# Fitting a nanobody to a DUF6881 protein

A tryptophan lies on a β-strand, in a site where aromatic side chains share the surface with glutamate-rich loops. The site belongs to our target, a DUF6881 domain-containing protein from Actinomycetes, and the sequence shown may be just one domain of it.

Target sequence: MEYIRVDWIHELEDEPVTYLSEIGEGRYEIRKVQIFRDGRTEWADAEHETATVGLSEIPFLSLEEIDSQSEFVSSLISAEDFEQAWIRARES

Starting nanobody: EVQLVESGGGLVQPGGSLRLSCAASGFTFSDYGMAWFRQAPGKEREFVAESDRYRDTRYGASVVGRFTMSRDDSKNTVYLQMNSLRAEDTAVYYCAARDSKHYPFIPAYWGQGTLVTVSS

This is the structural model for those sequences.
């Protein structure tokens, strides 16, 4: 399991500013939390998606590939940090 | 069935211009962000341009000021006007589509690409 944070640098009100991803076998995304500028969150897993949030349908990009795009900054996070964000997203 | 078909690639001299097209089908075009990516031999895929679902455009740092993206919703088509081309613009150019639930850096659908070669 690998846990990835991607910050998206933009000025839009209706797009997420942070993505948190749990990456499993074959680099497929298992769980996702997305966080908006106002702190609102949305989440997805294999059994839950909406019109505005869903899992990546292809293997997740490497941090290098993501960072090559100037609007994004990626980093690794701990399983604990991801789980805390997951629980909070599910409670809201 | 989603399909993205790029066209307009070819050989062009440095300083020249080229216009790429991408015809889309199989989805409600107005609900998707459309993007261009490129990949040069031996390099990672690079973001070029996007017209998002709110119709705002954004460009990669290496092409800003030289490339212009536009879209024609009546034809389900996006265009990339490439001006002041340089040898480093040589790449396979891919059209991509992102719906509102997918990542902006990992589009849901990809075309097969069109080759652009900039050389004298």
């Amino acid at each position: 399991m690998e846990y990835i944070r991607v910050d998206w640098i933009h000025e839009l009100e209706d797009e997420p500013v942070t993505y948190l991803s749990e990456i499993g076998e074959g680099r497929y995304e298992i769980r996702k939390v997305q966080i908006f500028r106002d702190g609102r969150t949305e989440w997805a897993d294999a059994e839950h998606e909406t019109a505005t949030v869903g899992l990546s349908e292809i293997p997740f990009l490497s941090l290098e590939e993501i960072d090559s795009q100037s609007e994004f900054v990626s980093s690794l996070i701990s399983a604990e940090d991801f789980e805390q964000a997951w629980i909070r997203a599910r409670e809201s | 069935e989603v399909q993205l078909v790029e066209s307009g690639g070819g050989l062009v001299q440095p300083g020249g211009s080229l216009r790429l097209s991408c015809a889309a089908s199989g989805f409600t075009f107005s609900d998707y962000g459309m993007a261009w990516f490129r990949q040069a031999p031996g390099k990672e895929r690079e973001f070029v341009a996007e017209s998002d679902r709110y119709r705002d455009t954004r460009y990669g740092a290496s092409v800003v000021g030289r490339f212009t993206m536009s879209r024609d919703d009546s034809k389900n088509t996006v265009y990339l006007q490439m001006n002041s081309l340089r040898a480093e613009d040589t790449a396979v150019y891919y059209c991509a589509a992102r719906d509102s639930k997918h990542y902006p850096f990992i589009p849901a659908y990809w075309g097969q690409g069109t080759l652009v070669t900039v050389s004298s």

Every structure here, and every rise or fall in binding, comes from computation and has not been checked by experiment. Residues are numbered sequentially along each chain, without an antibody scheme. Each trial mutates the baseline, the best design so far, in the binding loops CDR2 or CDR3 and is compared with it.

## Trial 1: Ile106→Phe/Pro107→Lys

What happens when CDR3 takes on a ring and a positive charge through Ile106→Phe/Pro107→Lys? Predicted affinity falls. Neither the starting nanobody nor this variant can be placed reliably on the target, so we have no trustworthy contacts to explain why.

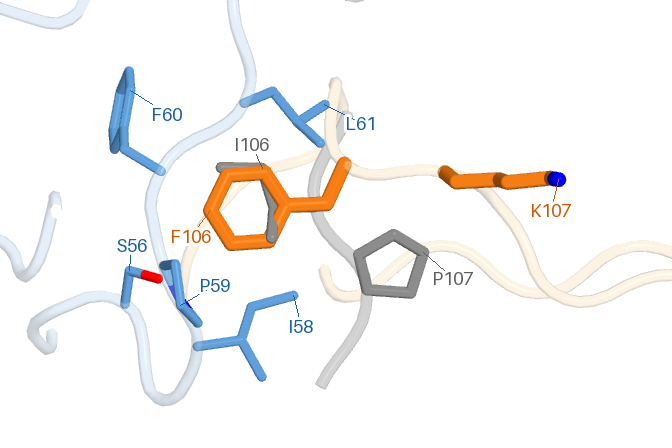
Ile106→Phe/Pro107→Lys near target Ile58, Phe60 and Leu61, with old side chains gray, new ones orange and target residues blue. Each close-up shows one of several predicted models, with close polar atoms joined by dashes; the discussion ignores those that don't recur across predictions.

## Trial 2: Arg98→His/Tyr103→Trp

How does Arg98→His/Tyr103→Trp fare? The pair is expected to reduce affinity. It largely removes one positive charge and enlarges an aromatic side chain, but with the binding geometry uncertain, neither change can be singled out.

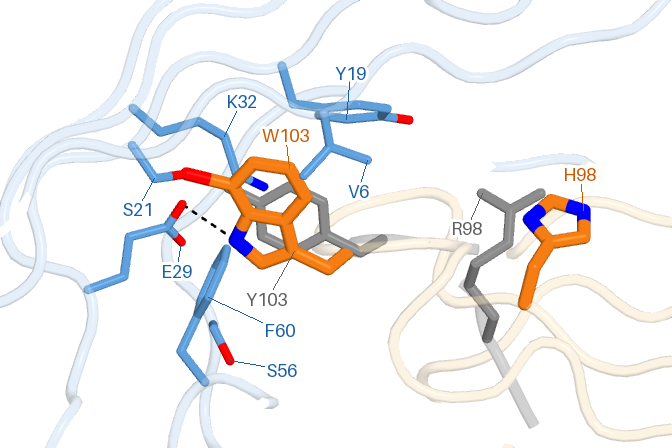
Arg98→His/Tyr103→Trp with target Tyr19, Glu29, Lys32 and Phe60.

## Trial 3: Pro104→Gly

What does loosening CDR3 with Pro104→Gly do? Computed binding goes down. Proline restricts the backbone while glycine frees it, so the loop may become costlier to order, although no dependable structure backs that inference.

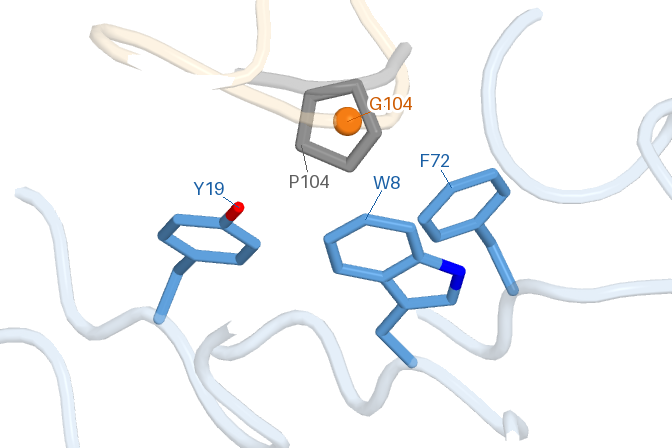
Pro104→Gly with target Trp8, Tyr19 and Phe72.

## Trial 4: Arg98→Tyr

Does trading a charge for a ring, Arg98→Tyr, make a difference? Predicted affinity stays about level, and the starting design remains the baseline. With neither version convincingly docked, the tie says little about what this position needs.

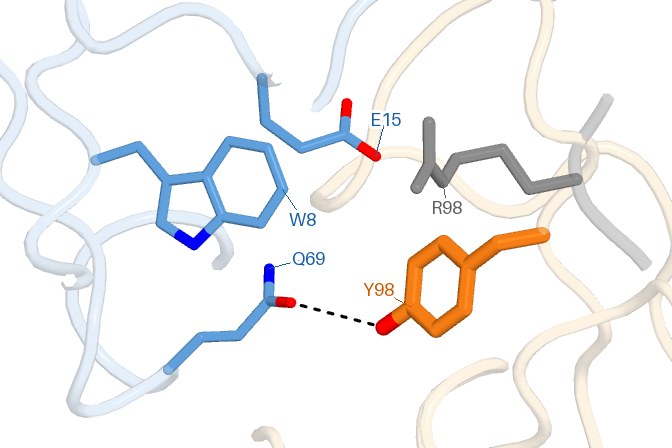
Arg98→Tyr with target Trp8, Glu15 and Gln69.

## Trial 5: Phe105→Gln

What if a polar amide replaces a ring, as in Phe105→Gln? The mutation is expected to hurt. Glutamine offers less nonpolar surface to bury, a plausible cost even though its partners cannot be identified.

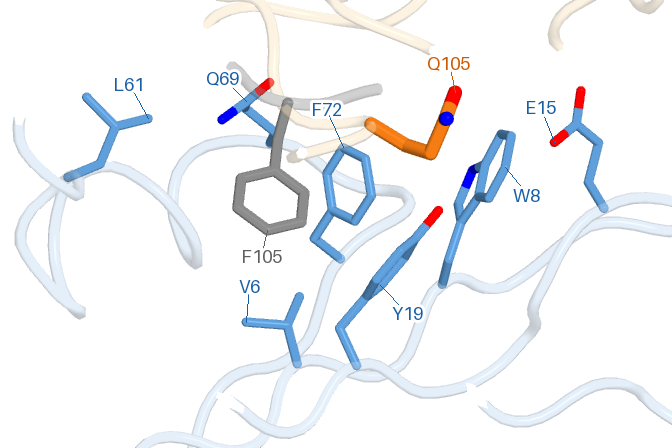
Phe105→Gln with target Val6, Tyr19 and Phe72.

## Trial 6: Asp56→Thr/Phe105→Asp

Where does Asp56→Thr/Phe105→Asp take us? Predicted affinity falls. CDR2 loses an acid while CDR3 gains one in place of a ring. That charge may suit an acidic target poorly, but the complex is too uncertain to separate the two effects.

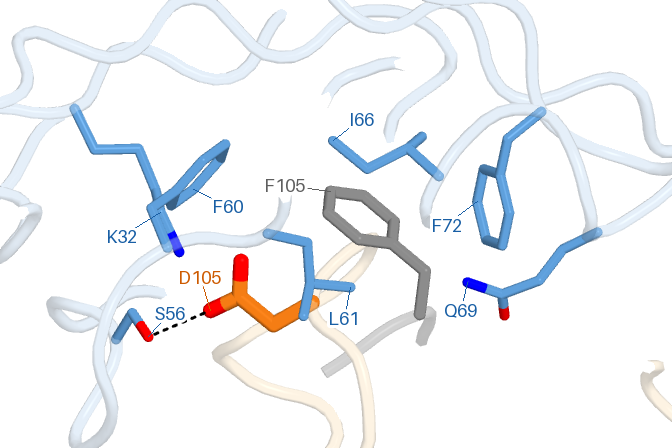
Phe105→Asp with target Phe60, Leu61 and Phe72.

## Trial 7: Ser100→Glu/Phe105→Lys

What comes of adding opposite charges with Ser100→Glu/Phe105→Lys? Computed binding goes down. Both new side chains are costly to strip of water, and the ring is gone, though no reliable contacts tell us which matters.

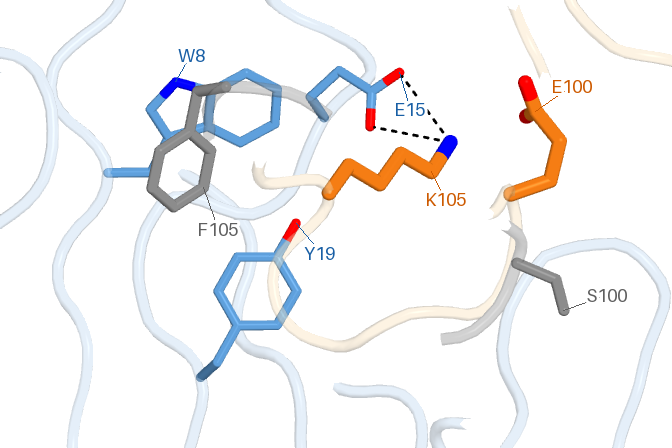
Ser100→Glu/Phe105→Lys near target Trp8, Glu15 and Tyr19, with the old binder laid onto the new pose.

## Trial 8: Phe105→His/Ile106→Pro

How about a more polar ring beside a stiffer backbone, Phe105→His/Ile106→Pro? This is expected to reduce affinity, and the placement stays unresolved. Every replacement of binder Phe105 so far accompanies a predicted loss, suggesting a preference for a hydrophobic ring, but only glutamine is tested alone.

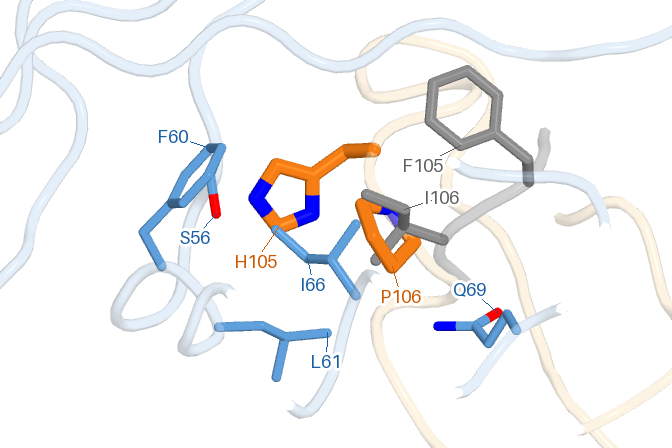
Phe105→His/Ile106→Pro near target Phe60, Leu61 and Gln69, with the old binder laid onto the new pose.

## Trial 9: Tyr103→Phe/Pro104→Gly

What follows from Tyr103→Phe/Pro104→Gly? Predicted affinity falls, again without interpretable contacts. The glycine is already unfavorable alone, so we cannot tell whether losing the tyrosine hydroxyl matters.

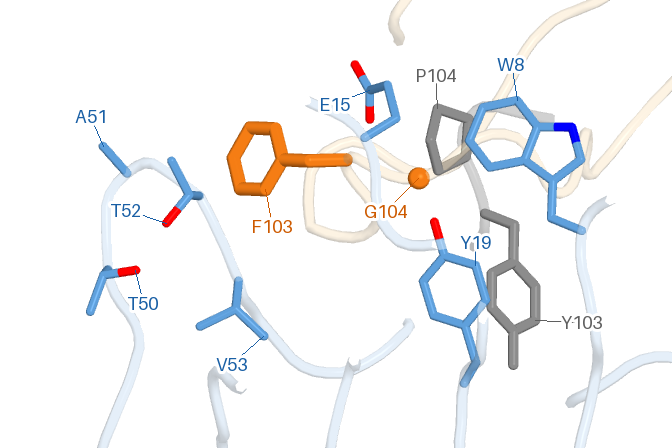
Tyr103→Phe/Pro104→Gly near target Trp8, Tyr19 and Thr52, with the old binder laid onto the new pose.

## Trial 10: Lys101→Arg

How does a swap that keeps the charge, Lys101→Arg, turn out? It is expected to hurt. Arginine's broader tip may fit less well, but the model is too unsettled to show this.

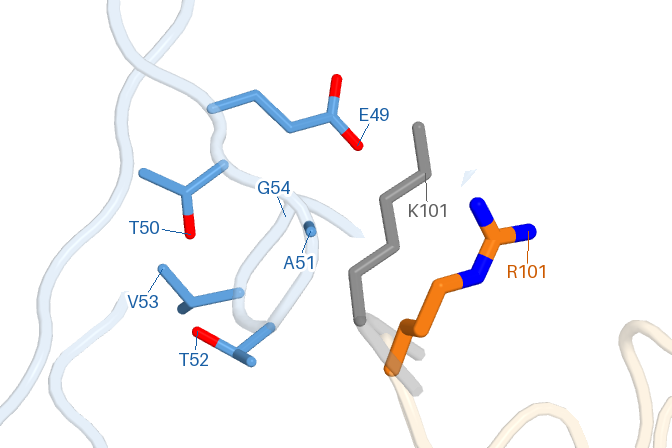
Lys101→Arg with the target loop from Glu49 to Gly54.

## Trial 11: Ser100→Asn

What does exchanging a hydroxyl for an amide, Ser100→Asn, bring? Predicted affinity rises sharply, and this design becomes the baseline. The nanobody now adopts a well-defined pose, with its Asn100 resting against target Glu15 and hydrogen bonding to it.

Asparagine reaches farther than serine and can donate a hydrogen bond to a carboxylate, which may help seat the loop. Serine's own contacts are unknown, so that explanation is an inference.

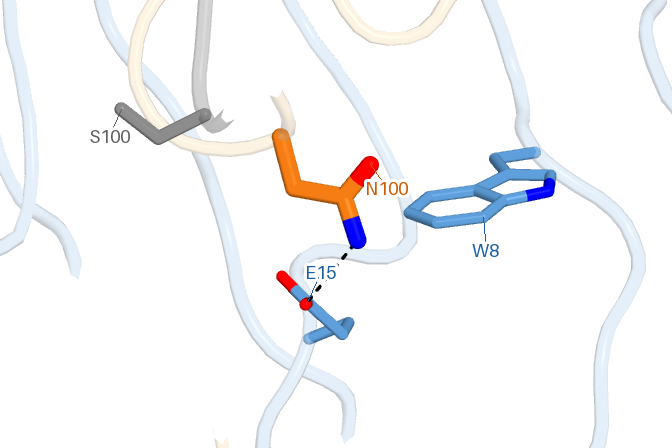
Ser100→Asn near target Trp8 and Glu15, with the old binder laid onto the new pose.

## Trial 12: Arg58→Tyr

What happens in CDR2 with Arg58→Tyr? Computed binding goes down steeply. Binder Arg58 lies against target His10 and Leu12 and forms a salt bridge with Glu71, whereas tyrosine only grazes Glu71.

Binder Arg53 and Tyr54 also lose their packing against target Glu15, although binder Pro104 gains contact with target Trp8. Arginine's combination of reach and charge probably anchors CDR2.

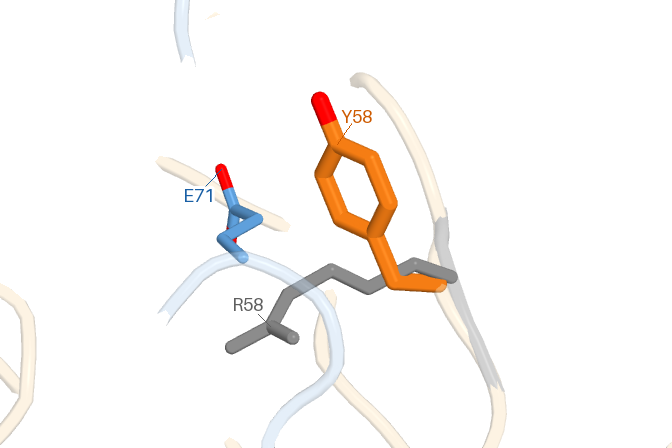
Arg58→Tyr near target Glu71, with the old binder laid onto the new pose.

## Trial 13: Arg53→Lys/Tyr103→Asp

Which way does Arg53→Lys/Tyr103→Asp move things? Predicted affinity falls. Lysine keeps the salt bridge to target Glu15 but loses arginine's packing and its hydrogen bond to the backbone of target Thr52.

Binder Tyr103 lies against target Ser56, Ile58, Phe60 and Leu61 and hydrogen bonds to the Leu61 backbone. Aspartate trades all this for a salt bridge with target Lys32, close to the like charge of Glu29. Either mutation could account for the loss.

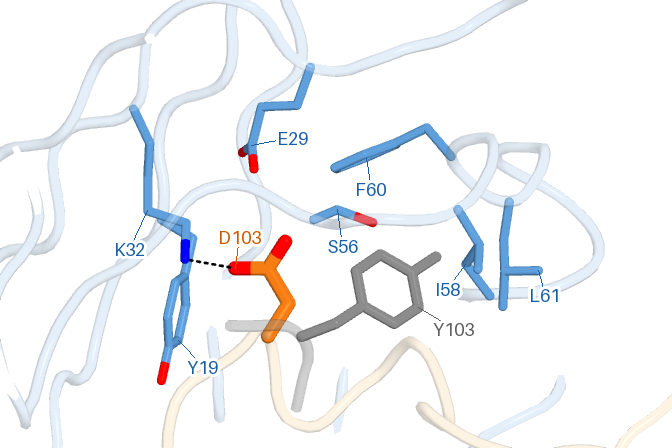
Tyr103→Asp with target Glu29, Lys32, Ile58, Phe60 and Leu61.

## Trial 14: Arg98→Ala/His102→Thr

What if two CDR3 side chains shrink, through Arg98→Ala/His102→Thr? The pair is expected to hurt badly, and the nanobody no longer has a settled position.

In the baseline, binder Arg98 forms a salt bridge with target Glu71. Binder His102 fits against target Gly54, Leu55 and Glu57 and hydrogen bonds to Glu49 and, through its own backbone, to Lys32. Both look like anchors, but their contributions cannot be separated here.

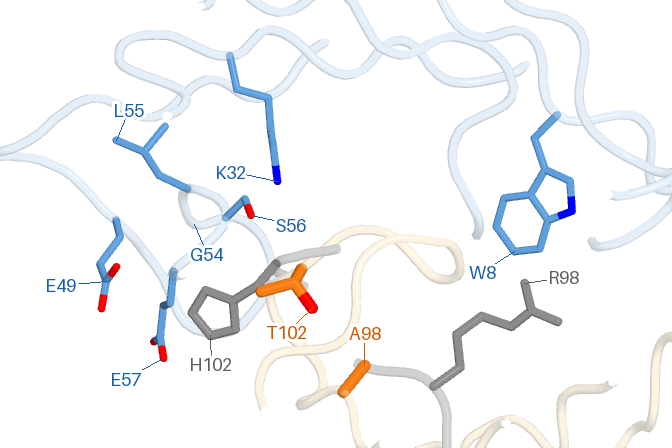
Arg98→Ala/His102→Thr with target Trp8, Lys32, Glu49 and Glu57.

## Trial 15: Glu50→Arg

What does the charge reversal Glu50→Arg do? Predicted affinity falls a long way. Binder Glu50 sits near the like charge of target Glu71, while arginine makes a salt bridge there, hydrogen bonds to Gln69 and leans on Phe72.

Those local gains do not explain the result. The pose shifts, however: binder Asp52 and Arg53 lose packing against target Glu15, and binder Glu44 approaches the like charge of target Glu64. Relieving one repulsion apparently costs more elsewhere.

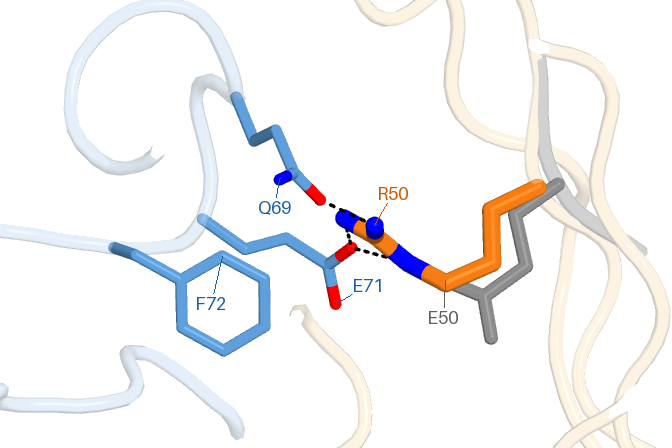
Glu50→Arg near target Gln69, Glu71 and Phe72, with the old binder laid onto the new pose.

## Trial 16: Asp52→Ser/Asp56→Ser

What about neutralizing two CDR2 acids with Asp52→Ser/Asp56→Ser? Computed binding goes up, and both serines join Asn100 in the baseline. Binder Asp52 and Asp56 sit near the negative charges of target Glu15 and Asp14, respectively. The new Ser52 keeps the packing against target Leu12 and Glu15 and hydrogen bonds to Asp14, while binder Ser56 bonds to the backbone of target Glu13.

Replacing repulsion with small hydrogen-bond donors seems to outweigh some lost contacts, including the bond from binder His102 to target Glu49. The credit belongs to the pair.

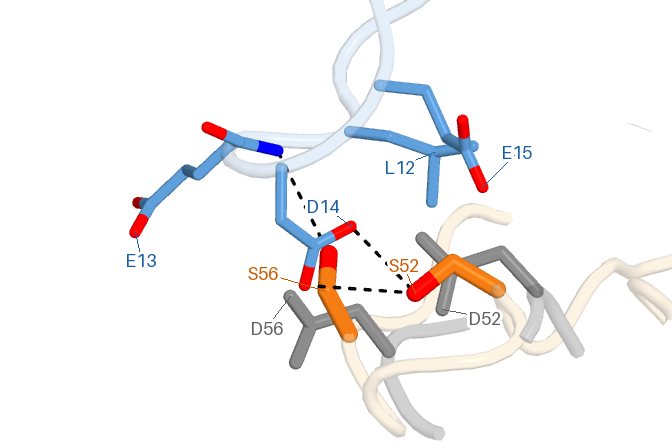
Asp52→Ser/Asp56→Ser with target Leu12, Glu13, Asp14 and Glu15.

## Trial 17: Ile106→Gly

What results from removing a side chain altogether, with Ile106→Gly? It is expected to enhance affinity, and the glycine is carried forward. Isoleucine only brushes target Leu61 and Gln69, and glycine is just as lightly engaged with Gln69 and Phe72.

Binder Lys101 and Tyr103 even lose some packing, so contacts do not explain the gain. Perhaps a freer backbone here relieves strain in CDR3.

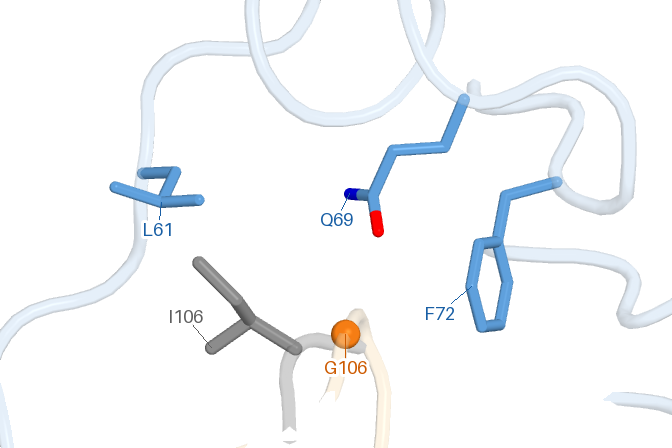
Ile106→Gly with target Leu61, Gln69 and Phe72.

## Trial 18: Pro104→Gly

How does Pro104→Gly behave on this baseline? Computed binding goes down sharply. Proline rests against target Tyr19, while glycine finds no lasting partner. Binder His102 also loses its backbone hydrogen bonds to target Lys32 and Ser56. Consistent with trial 3, proline probably holds its neighbors in shape as well as supplying contact.

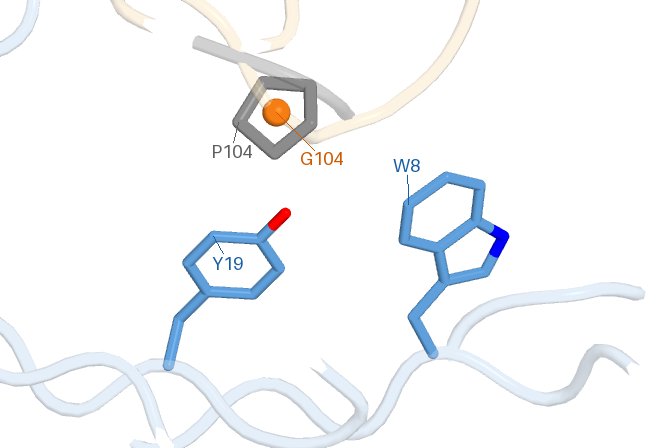
Pro104→Gly with target Trp8 and Tyr19.

## Trial 19: Arg53→Lys

What does Arg53→Lys do on its own? Predicted affinity falls greatly, so the arginine stays. It holds target Glu15 through a salt bridge and a hydrogen bond from its own backbone, and also bonds to the backbone of target Thr52. Lysine merely skims Glu15, Ala51 and Thr52, and packing gained elsewhere does not compensate.

Lysine keeps the salt bridge in trial 13 but misses the Thr52 bond both times. Arginine's branched tip likely matters because it engages both partners at once.

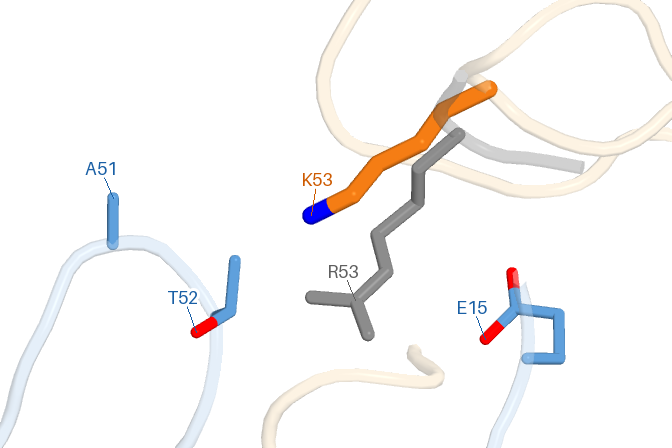
Arg53→Lys with target Glu15, Ala51 and Thr52.

## Reading the whole interface

The best design carries Asp52→Ser/Asp56→Ser/Ser100→Asn/Ile106→Gly. Its interface is confidently modelled, and its predicted affinity is far above that of the starting nanobody.

Final sequence: EVQLVESGGGLVQPGGSLRLSCAASGFTFSDYGMAWFRQAPGKEREFVAESSRYRSTRYGASVVGRFTMSRDDSKNTVYLQMNSLRAEDTAVYYCAARDNKHYPFGPAYWGQGTLVTVSS

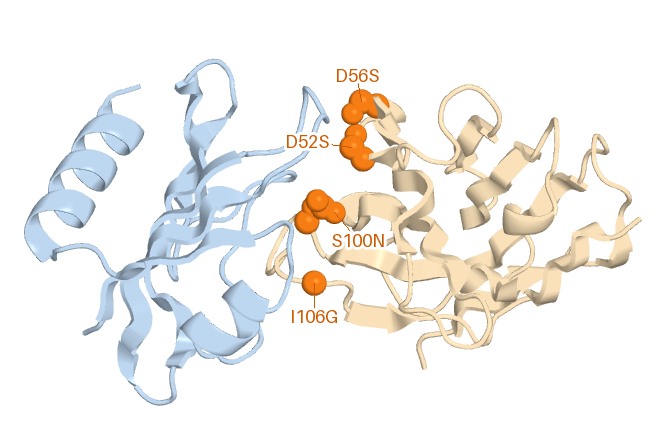
The final complex, with the target pale blue, the binder pale orange and side chains that differ from the start as orange spheres.

So what does this target want? In CDR3, the predictions favor aromatic Tyr103 and Phe105 on either side of a rigid Pro104, together covering target Val6, Tyr19, Ile58, Phe60 and Phe72. Binder Lys101 and His102 pair their backbones with target Gly54 and Ser56, while their side chains reach Glu49 and Glu57. Glycine is favored at binder position 106 and asparagine at 100, where the final model keeps the packing against target Glu15 but not the hydrogen bond.

Facing the acidic loops, the predictions favor arginine at binder position 53 for target Glu15 and at 58 for target Glu11 and Glu71. Binder Arg98 also pairs with Glu71 and lies against the target's tryptophan, Trp8. Small, neutral hydrogen-bond donors suit binder positions 52 and 56, both of which finally bond to target Asp14.

The same predictions argue against keeping acids at those two positions, loosening the binder's Pro104, making its Phe105 polar, or treating lysine and arginine as interchangeable. They also disfavor arginine at binder position 50, where a new salt bridge comes with a shift of the whole pose.